# Shaping a nanobody against a tetratricopeptide repeat protein

Target, a tetratricopeptide repeat protein from Oscillatoriophycideae: MAACNNAETLAPNDLNIKDSRGLVRALTGDNKGAIEDFQAFIQGTNNREAEERRQSWINDLENNQNPFTSEELDKLKKESESN

Starting binder, a 118-residue nanobody: QVQLQESGGGLVQAGGSLRLSCAASAAVFARYVLGWYRQAPGKERAAAAAAHGGGVVRAADSVKGRFTISRDNAKNTVYLQMNSLKPEDTAVYYCAAFSFGDTASLYWGQGTQVTVSS

The two are predicted to dock like this:
Amino acid sequence: MAACNNAETLAPNDLNIKDSRGLVRALTGDNKGAIEDFQAFIQGTNNREAEERRQSWINDLENNQNPFTSEELDKLKKESESN
Amino acid sequence: QVQLQESGGGLVQAGGSLRLSCAASAAVFARYVLGWYRQAPGKERAAAAAAHGGGVVRAADSVKGRFTISRDNAKNTVYLQMNSLKPEDTAVYYCAAFSFGDTASLYWGQGTQVTVSS
């Protein structure tokens, strides 16, 4: 019962689940799984900035590079503080 | 705005255990990926584990089998259970919240020191 409670989501909620799982996977070393999840997010989102950011992360992962370098983390932190 | 409260750090002997806690608001807990990073002296900050409210949890390969991340939805808290601690685990451990969706944002806690003596 509880293991399946998030299996059926509406399209926006499903995209948020894929995006979040992709992030967890990328942070913890599952590059292939992260790429799949971010690609699914890109196909469903209408937000160009969000799409471009995930594509940049995908490019890094495809080249076996960590997208969450100190520089990227600092950029994300500064953007959070600005908004 | 986004506030993360870490606790549970301290001094422990090698082979011992600690449990770190990170409490967040209900809104942050529901919408953000909560994770633990650590920064050892002279090293870059590195992810140790991450969790999402939809049931996705993972620990980094470097600590897999020794560290476990879990969530308590009633308390809006994530835990990092650290077992079989080694001196190499000595670091400041940070709770972090990544937003998802249209904005990608990152918020950090203040950090908690974990010191593992041999």

The site was largely helical. Target L23, V24 and L27 formed a hydrophobic patch bordered by the polar D19, S20 and T28, while target W57, L73 and L76 offered further nonpolar surface. The nanobody met the patch with V33 of CDR1, A50 and V56 of CDR2, F98 of CDR3, and framework Y37 and A47. The rest of CDR3 extended toward target N47, R54 and S80.

All structures and binding outcomes here came from computation, not experiment. Residues are numbered sequentially along each chain, and mutations always refer to the binder. Each variant was built on the running best, initially the starting design.

## 1. L106F+Y107F

Predicted affinity following L106F+Y107F turned out essentially unchanged. In CDR3, L106 had rested against target L73 and L76, with a backbone hydrogen bond to S80. Phenylalanine preserved these and also reached target K77, while F107 touched target S80 as the tyrosine had. Binder A104, however, lost its backbone hydrogen bond to target R53. The starting design stayed.

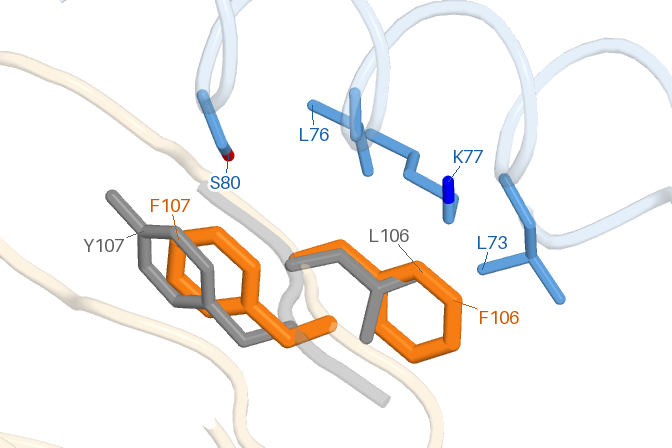
L106F+Y107F beside target L73, L76, K77 and S80, with old side chains in gray, new ones in orange and target residues in blue. In every panel, a dashed line is a polar contact in that particular model; some don't hold up in repeat predictions, and the text doesn't count them.

## 2. V33I+A59F+F100L

Swapping in V33I+A59F+F100L left a weaker predicted binder, which was dropped. V33 had sat against target S20, L23 and V24, F100 had covered target N16, D19 and S20, and A59 in CDR2 had only grazed target T28. The variant could not be placed reliably, so its contacts were unknown and no single mutation could be blamed.

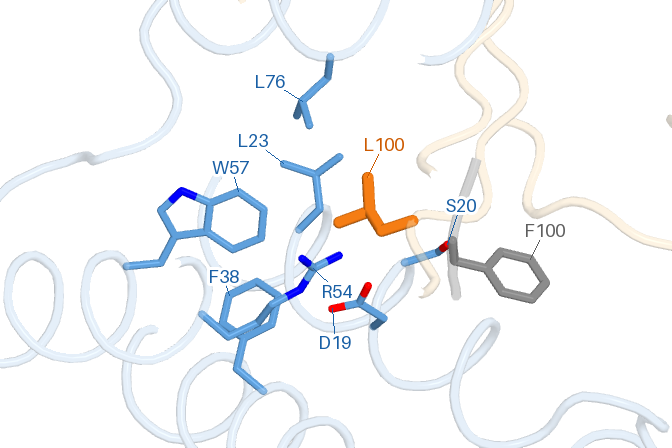
F100L with target D19, S20, L23 and R54.

## 3. A59F+F98I

Between the running best and A59F+F98I, the prediction favored the running best. The ring of F98 had bridged target L23, L27 and L76. Isoleucine is hydrophobic too, but may be too short to span those leucines. This remained a guess, since no dependable complex emerged and A59F was also present.

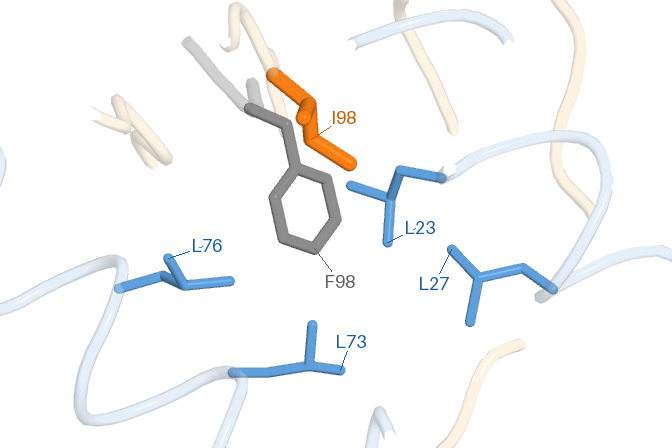
F98I among target L23, L27, L73 and L76.

## 4. F100Y+G101F+D102N

Computed affinity after F100Y+G101F+D102N was lower, and the variant was set aside with its binding geometry unresolved. In this stretch of CDR3, the G101 backbone had hydrogen-bonded to target D19 and R54, and D102 had touched target N47. Glycine permits close approach and unusual backbone angles, either of which a large ring might prevent.

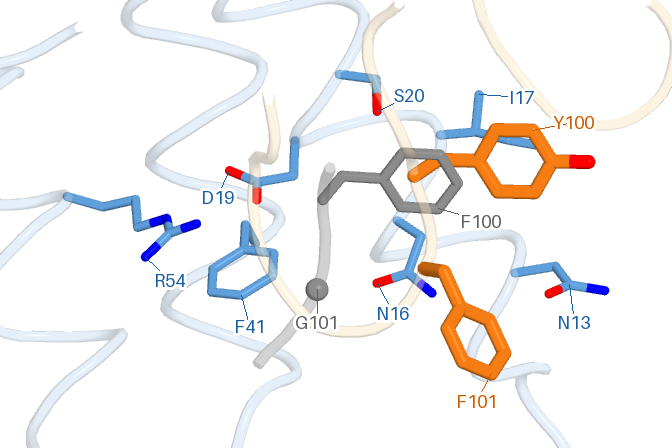
F100Y+G101F near target N16, D19, S20, F41 and R54.

## 5. R58V+A59L

Introducing R58V+A59L weakened predicted binding, so neither mutation was kept. R58 in CDR2 had lain along target V24, R25 and T28 and hydrogen-bonded to T28. Valine has neither that reach nor a polar tip, a plausible cost, although the model gave no trustworthy placement and A59L may have contributed.

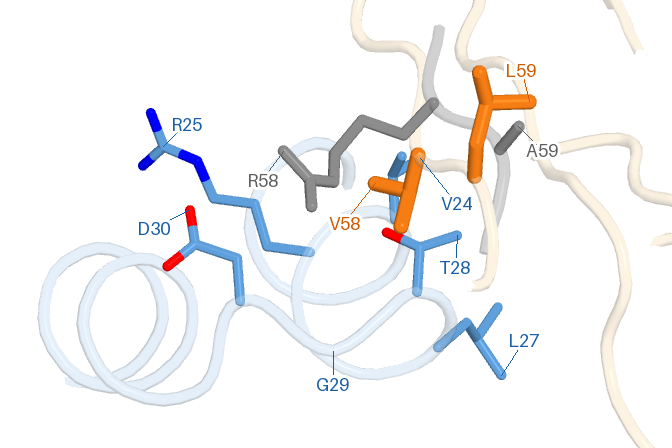
R58V+A59L laid onto the earlier design's pose, near target V24, R25 and T28.

## 6. A51H+F98I+G101D

Set against A51H+F98I+G101D, the running best remained the better predicted binder. A51 in CDR2 had merely brushed target V24. The other mutations removed the ring from the target's leucines and put a negative charge near target D19. Either could have hurt, but the variant's position was too uncertain to tell.

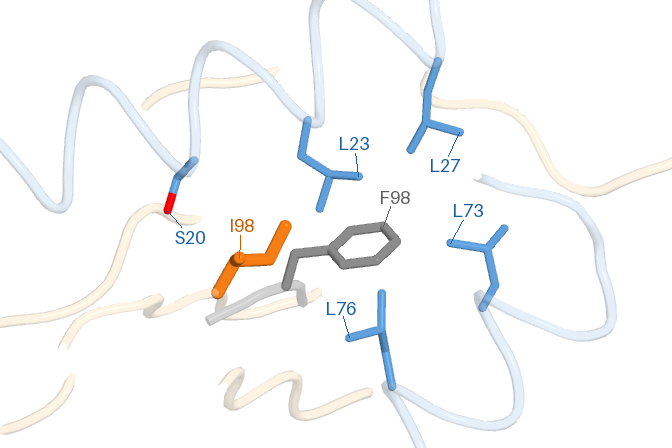
F98I with target S20, L23, L27, L73 and L76.

## 7. A50V+S105D

Modelled affinity following A50V+S105D came out lower, and the pair was discarded. Binder A50 had contacted target V24, while S105 in CDR3 had skimmed target L76 and S80. Valine might crowd the patch, and aspartate is a poor neighbor for leucine, but there was no credible complex in which to check either idea.

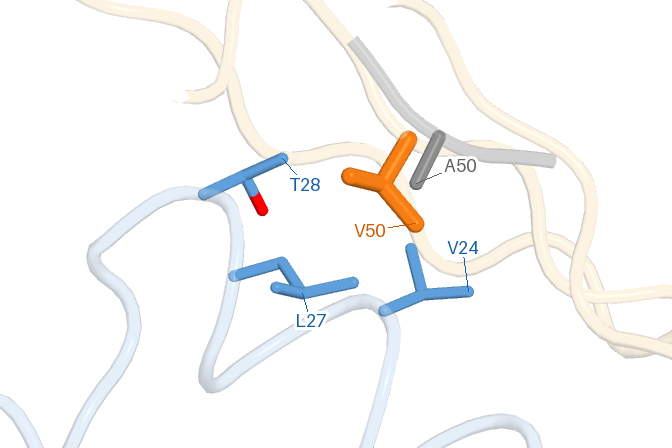
A50V laid onto the earlier design's pose, beside target V24, L27 and T28.

## 8. A59G+G101K

With A59G+G101K, the nanobody was expected to bind more weakly, and the running best stood. Position 59 gave up only a marginal contact with target T28. Lysine at 101 might have seemed a partner for target D19, but it also brought bulk and positive charge near target R54. How the variant would sit remained unclear.

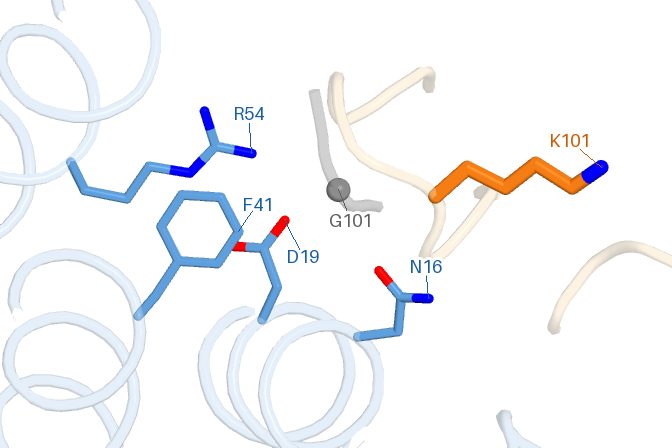
G101K near target N16, D19, F41 and R54.

## 9. A104V+L106Y

Of the running best and A104V+L106Y, neither was clearly the better predicted binder. In CDR3, V104 still touched target R53 and reached L76, but lost the alanine's W57 contact and backbone hydrogen bond to R53. Y106 exchanged target L73 for K77. Binder F100 traded target N16 for L23, while F98 and Y107 let go of target L76 and S80, respectively. Gains and losses apparently balanced, and the starting design stayed.

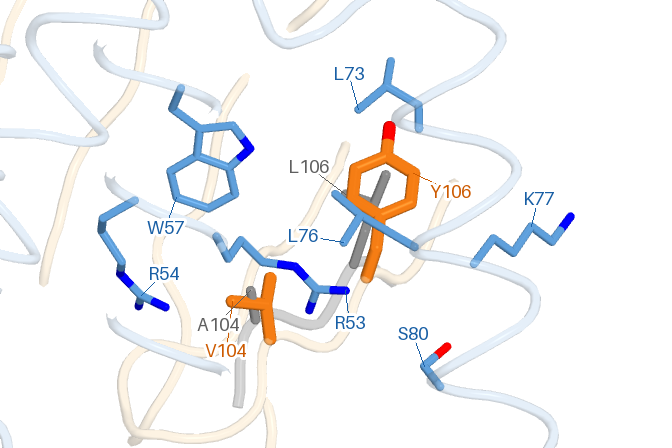
A104V+L106Y with target R53, W57, L73, L76, K77 and S80.

## 10. A50G+G101I+S105H

Predicted affinity after A50G+G101I+S105H was lower, with no reliable docking, and the variant was dropped. It removed the methyl group facing target V24 and enlarged the residue near target S80. It also replaced G101, as variants 4, 6 and 8 had. Aromatic, acidic, basic and aliphatic replacements had all accompanied losses, suggesting a need for glycine, though none was tested alone.

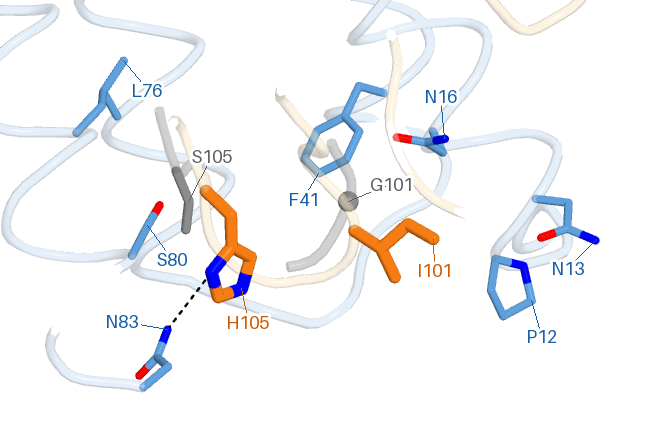
G101I+S105H with target N16, F41, L76, S80 and N83.

## 11. H52T+V56F

Swapping in H52T+V56F made a far stronger predicted binder, which became the running best. In CDR2, T52 stayed against target S20 without the histidine's hydrogen bond. F56 kept the valine's contacts with target R21 and V24 and added R25. Binder R58 gained target D30, while F98 lost target L76.

An aromatic ring can lie against arginine side chains while covering a valine, so F56 offered an attractive explanation. The two mutations were never separated, however, and shared the credit.

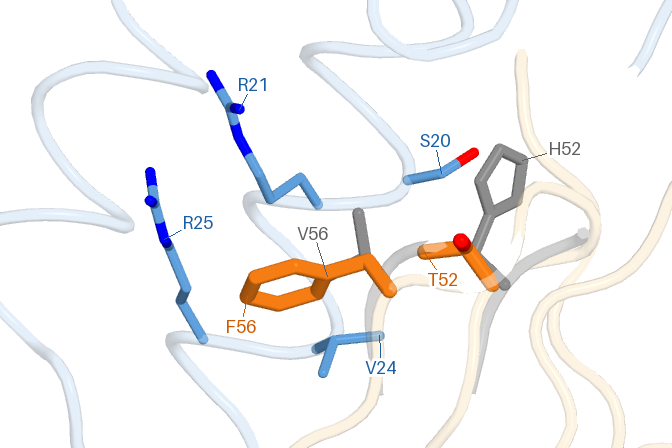
H52T+V56F beside target S20, R21, V24 and R25.

## 12. G53R+D102E

Compared with G53R+D102E, the running best was predicted to bind better and was retained. Position 53 in CDR2 made no lasting target contact with either residue. In the running best, D102 hydrogen-bonded to target T45 and N47, whereas E102 only touched N47. Binder Y37 also lost target L27. Glutamate's extra methylene probably carried the carboxylate out of position, so matching the charge was not enough.

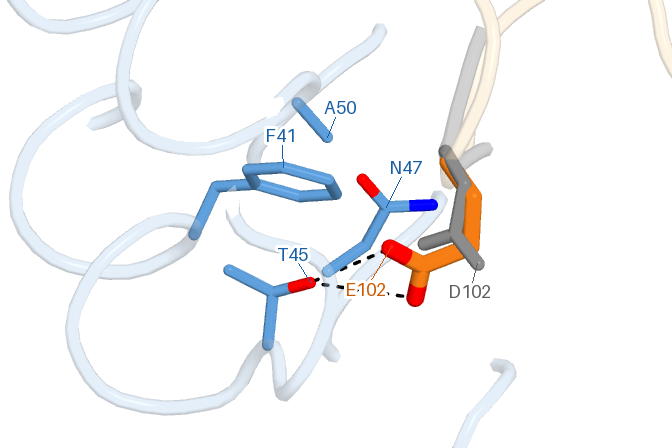
D102E with target F41, T45, N47 and A50.

## 13. T103Y+A104L

Computed affinity following T103Y+A104L turned out higher, and both mutations were carried forward. In CDR3, T103 had made no consistent contact, and Y103 only grazed target N47. L104 gave up the backbone hydrogen bond to target R53 but nestled against R53, W57 and L76. Binder F98 regained target L76 and lost L27, and framework E44 lost a hydrogen bond to target S70.

Leucine seemed to fill a hydrophobic space, reaching both target W57 and L76 where the valine of variant 9 had missed W57. Its contribution was not isolated.

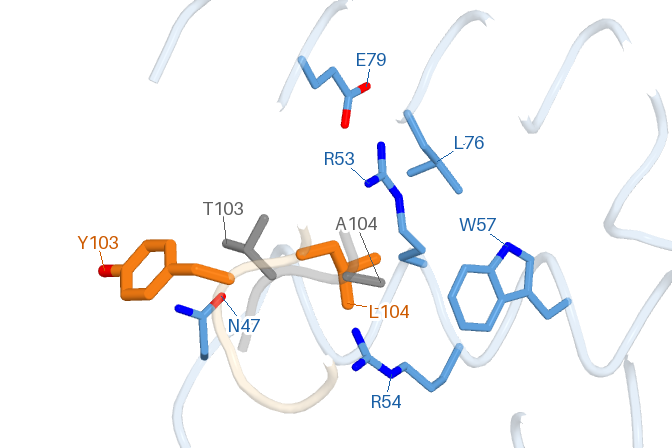
T103Y+A104L with target N47, R53, W57 and L76.

## 14. R58A+Y103G

Introducing R58A+Y103G left a weaker predicted binder, which was not adopted. R58 had hydrogen-bonded to the side chain and backbone of target T28 and contacted D30, but alanine only touched T28. Position 103 traded a faint contact with target N47 for one with R53. Binder Y37 lost target L27, and F98 lost target F68 and L76. Removing the arginine's polar anchor was the likelier cause, consistent with variant 5.

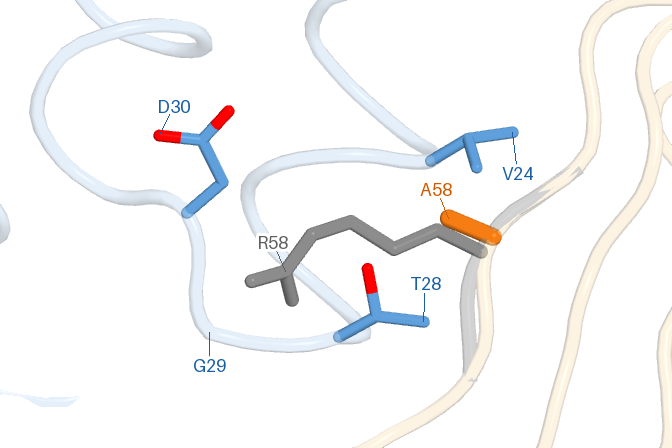
R58A near target V24, T28, G29 and D30.

## 15. R58W+F100H

Between the running best and R58W+F100H, the prediction favored the running best by a wide margin. The variant had no convincing placement. Tryptophan is large but lacks arginine's charge and flexible hydrogen bonding, which had suited target T28 and D30. Histidine also changed the ring facing target N16, D19 and S20, so the loss could not be assigned to either position.

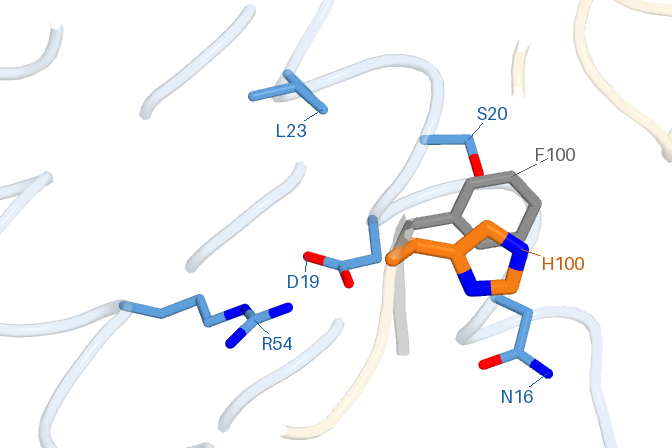
F100H with target N16, D19, S20, L23 and R54.

## 16. S99R+F100T+S105R

Modelled affinity after S99R+F100T+S105R was higher, making this CDR3 variant the running best. R99 lost the serine's slight contact with target L23, and R105 settled against target S80, which serine had only skimmed. T100 gave up target N16, kept D19 and S20, and added a hydrogen bond to S20. Binder F98 lost target F68.

A small hydroxyl-bearing side chain may suit this polar spot better than the leucine, tyrosine or histidine tried earlier, although all were tested alongside other mutations.

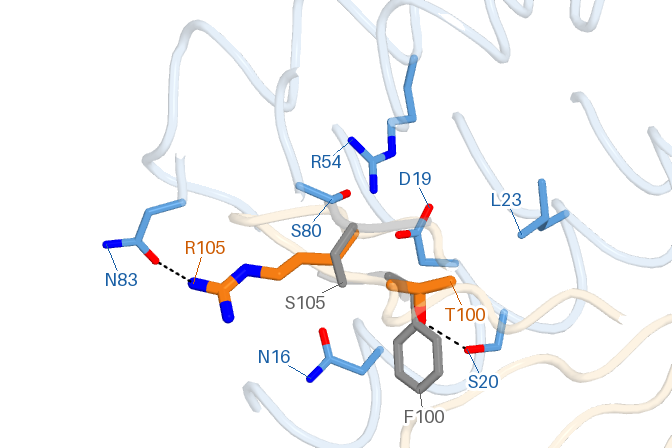
F100T+S105R with target N16, D19, S20 and S80.

## What the predictions favor

The overall best was variant 16, carrying H52T+V56F+S99R+F100T+T103Y+A104L+S105R. Its interface was modelled with confidence, and it was predicted to bind far better than the start.

Final sequence: QVQLQESGGGLVQAGGSLRLSCAASAAVFARYVLGWYRQAPGKERAAAAAATGGGFVRAADSVKGRFTISRDNAKNTVYLQMNSLKPEDTAVYYCAAFRTGDYLRLYWGQGTQVTVSS

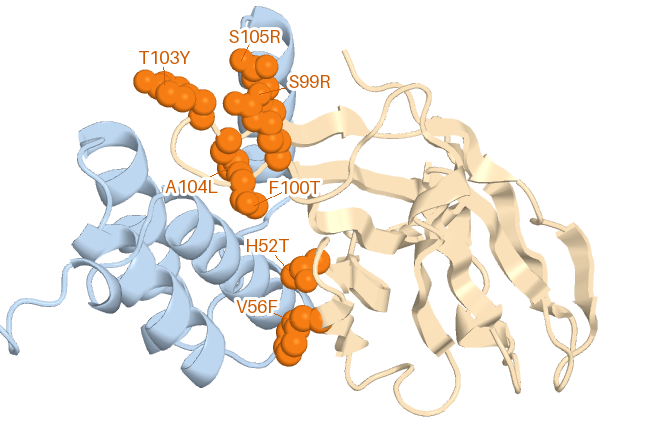
The whole final complex, with the target in pale blue, the binder in pale orange and side chains that differ from the start as orange spheres.

The predictions favored hydrophobic cover for target L23, V24 and L27, supplied by binder V33, Y37, A47, A50 and F98, with an aromatic residue at 56 extending over target R21 and R25. Binder L104, L106 and framework W108 covered the surface around target W57, L73 and L76. Aromatic replacements at 106 brought no clear gain.

At the polar margins, the predictions favored arginine at 58 for target T28 and D30, threonine at 52 and 100 beside target S20, and aspartate at 102 for target T45 and N47. Glycine at 101 offered its backbone to target D19 and R54, and arginine at 105 lay against target S80.

Because mutations always came in groups, these preferences remain inferences. The clearest things to avoid were replacing binder R58 or G101, with further caution against removing the F98 ring, lengthening D102, or altering A50 or A59.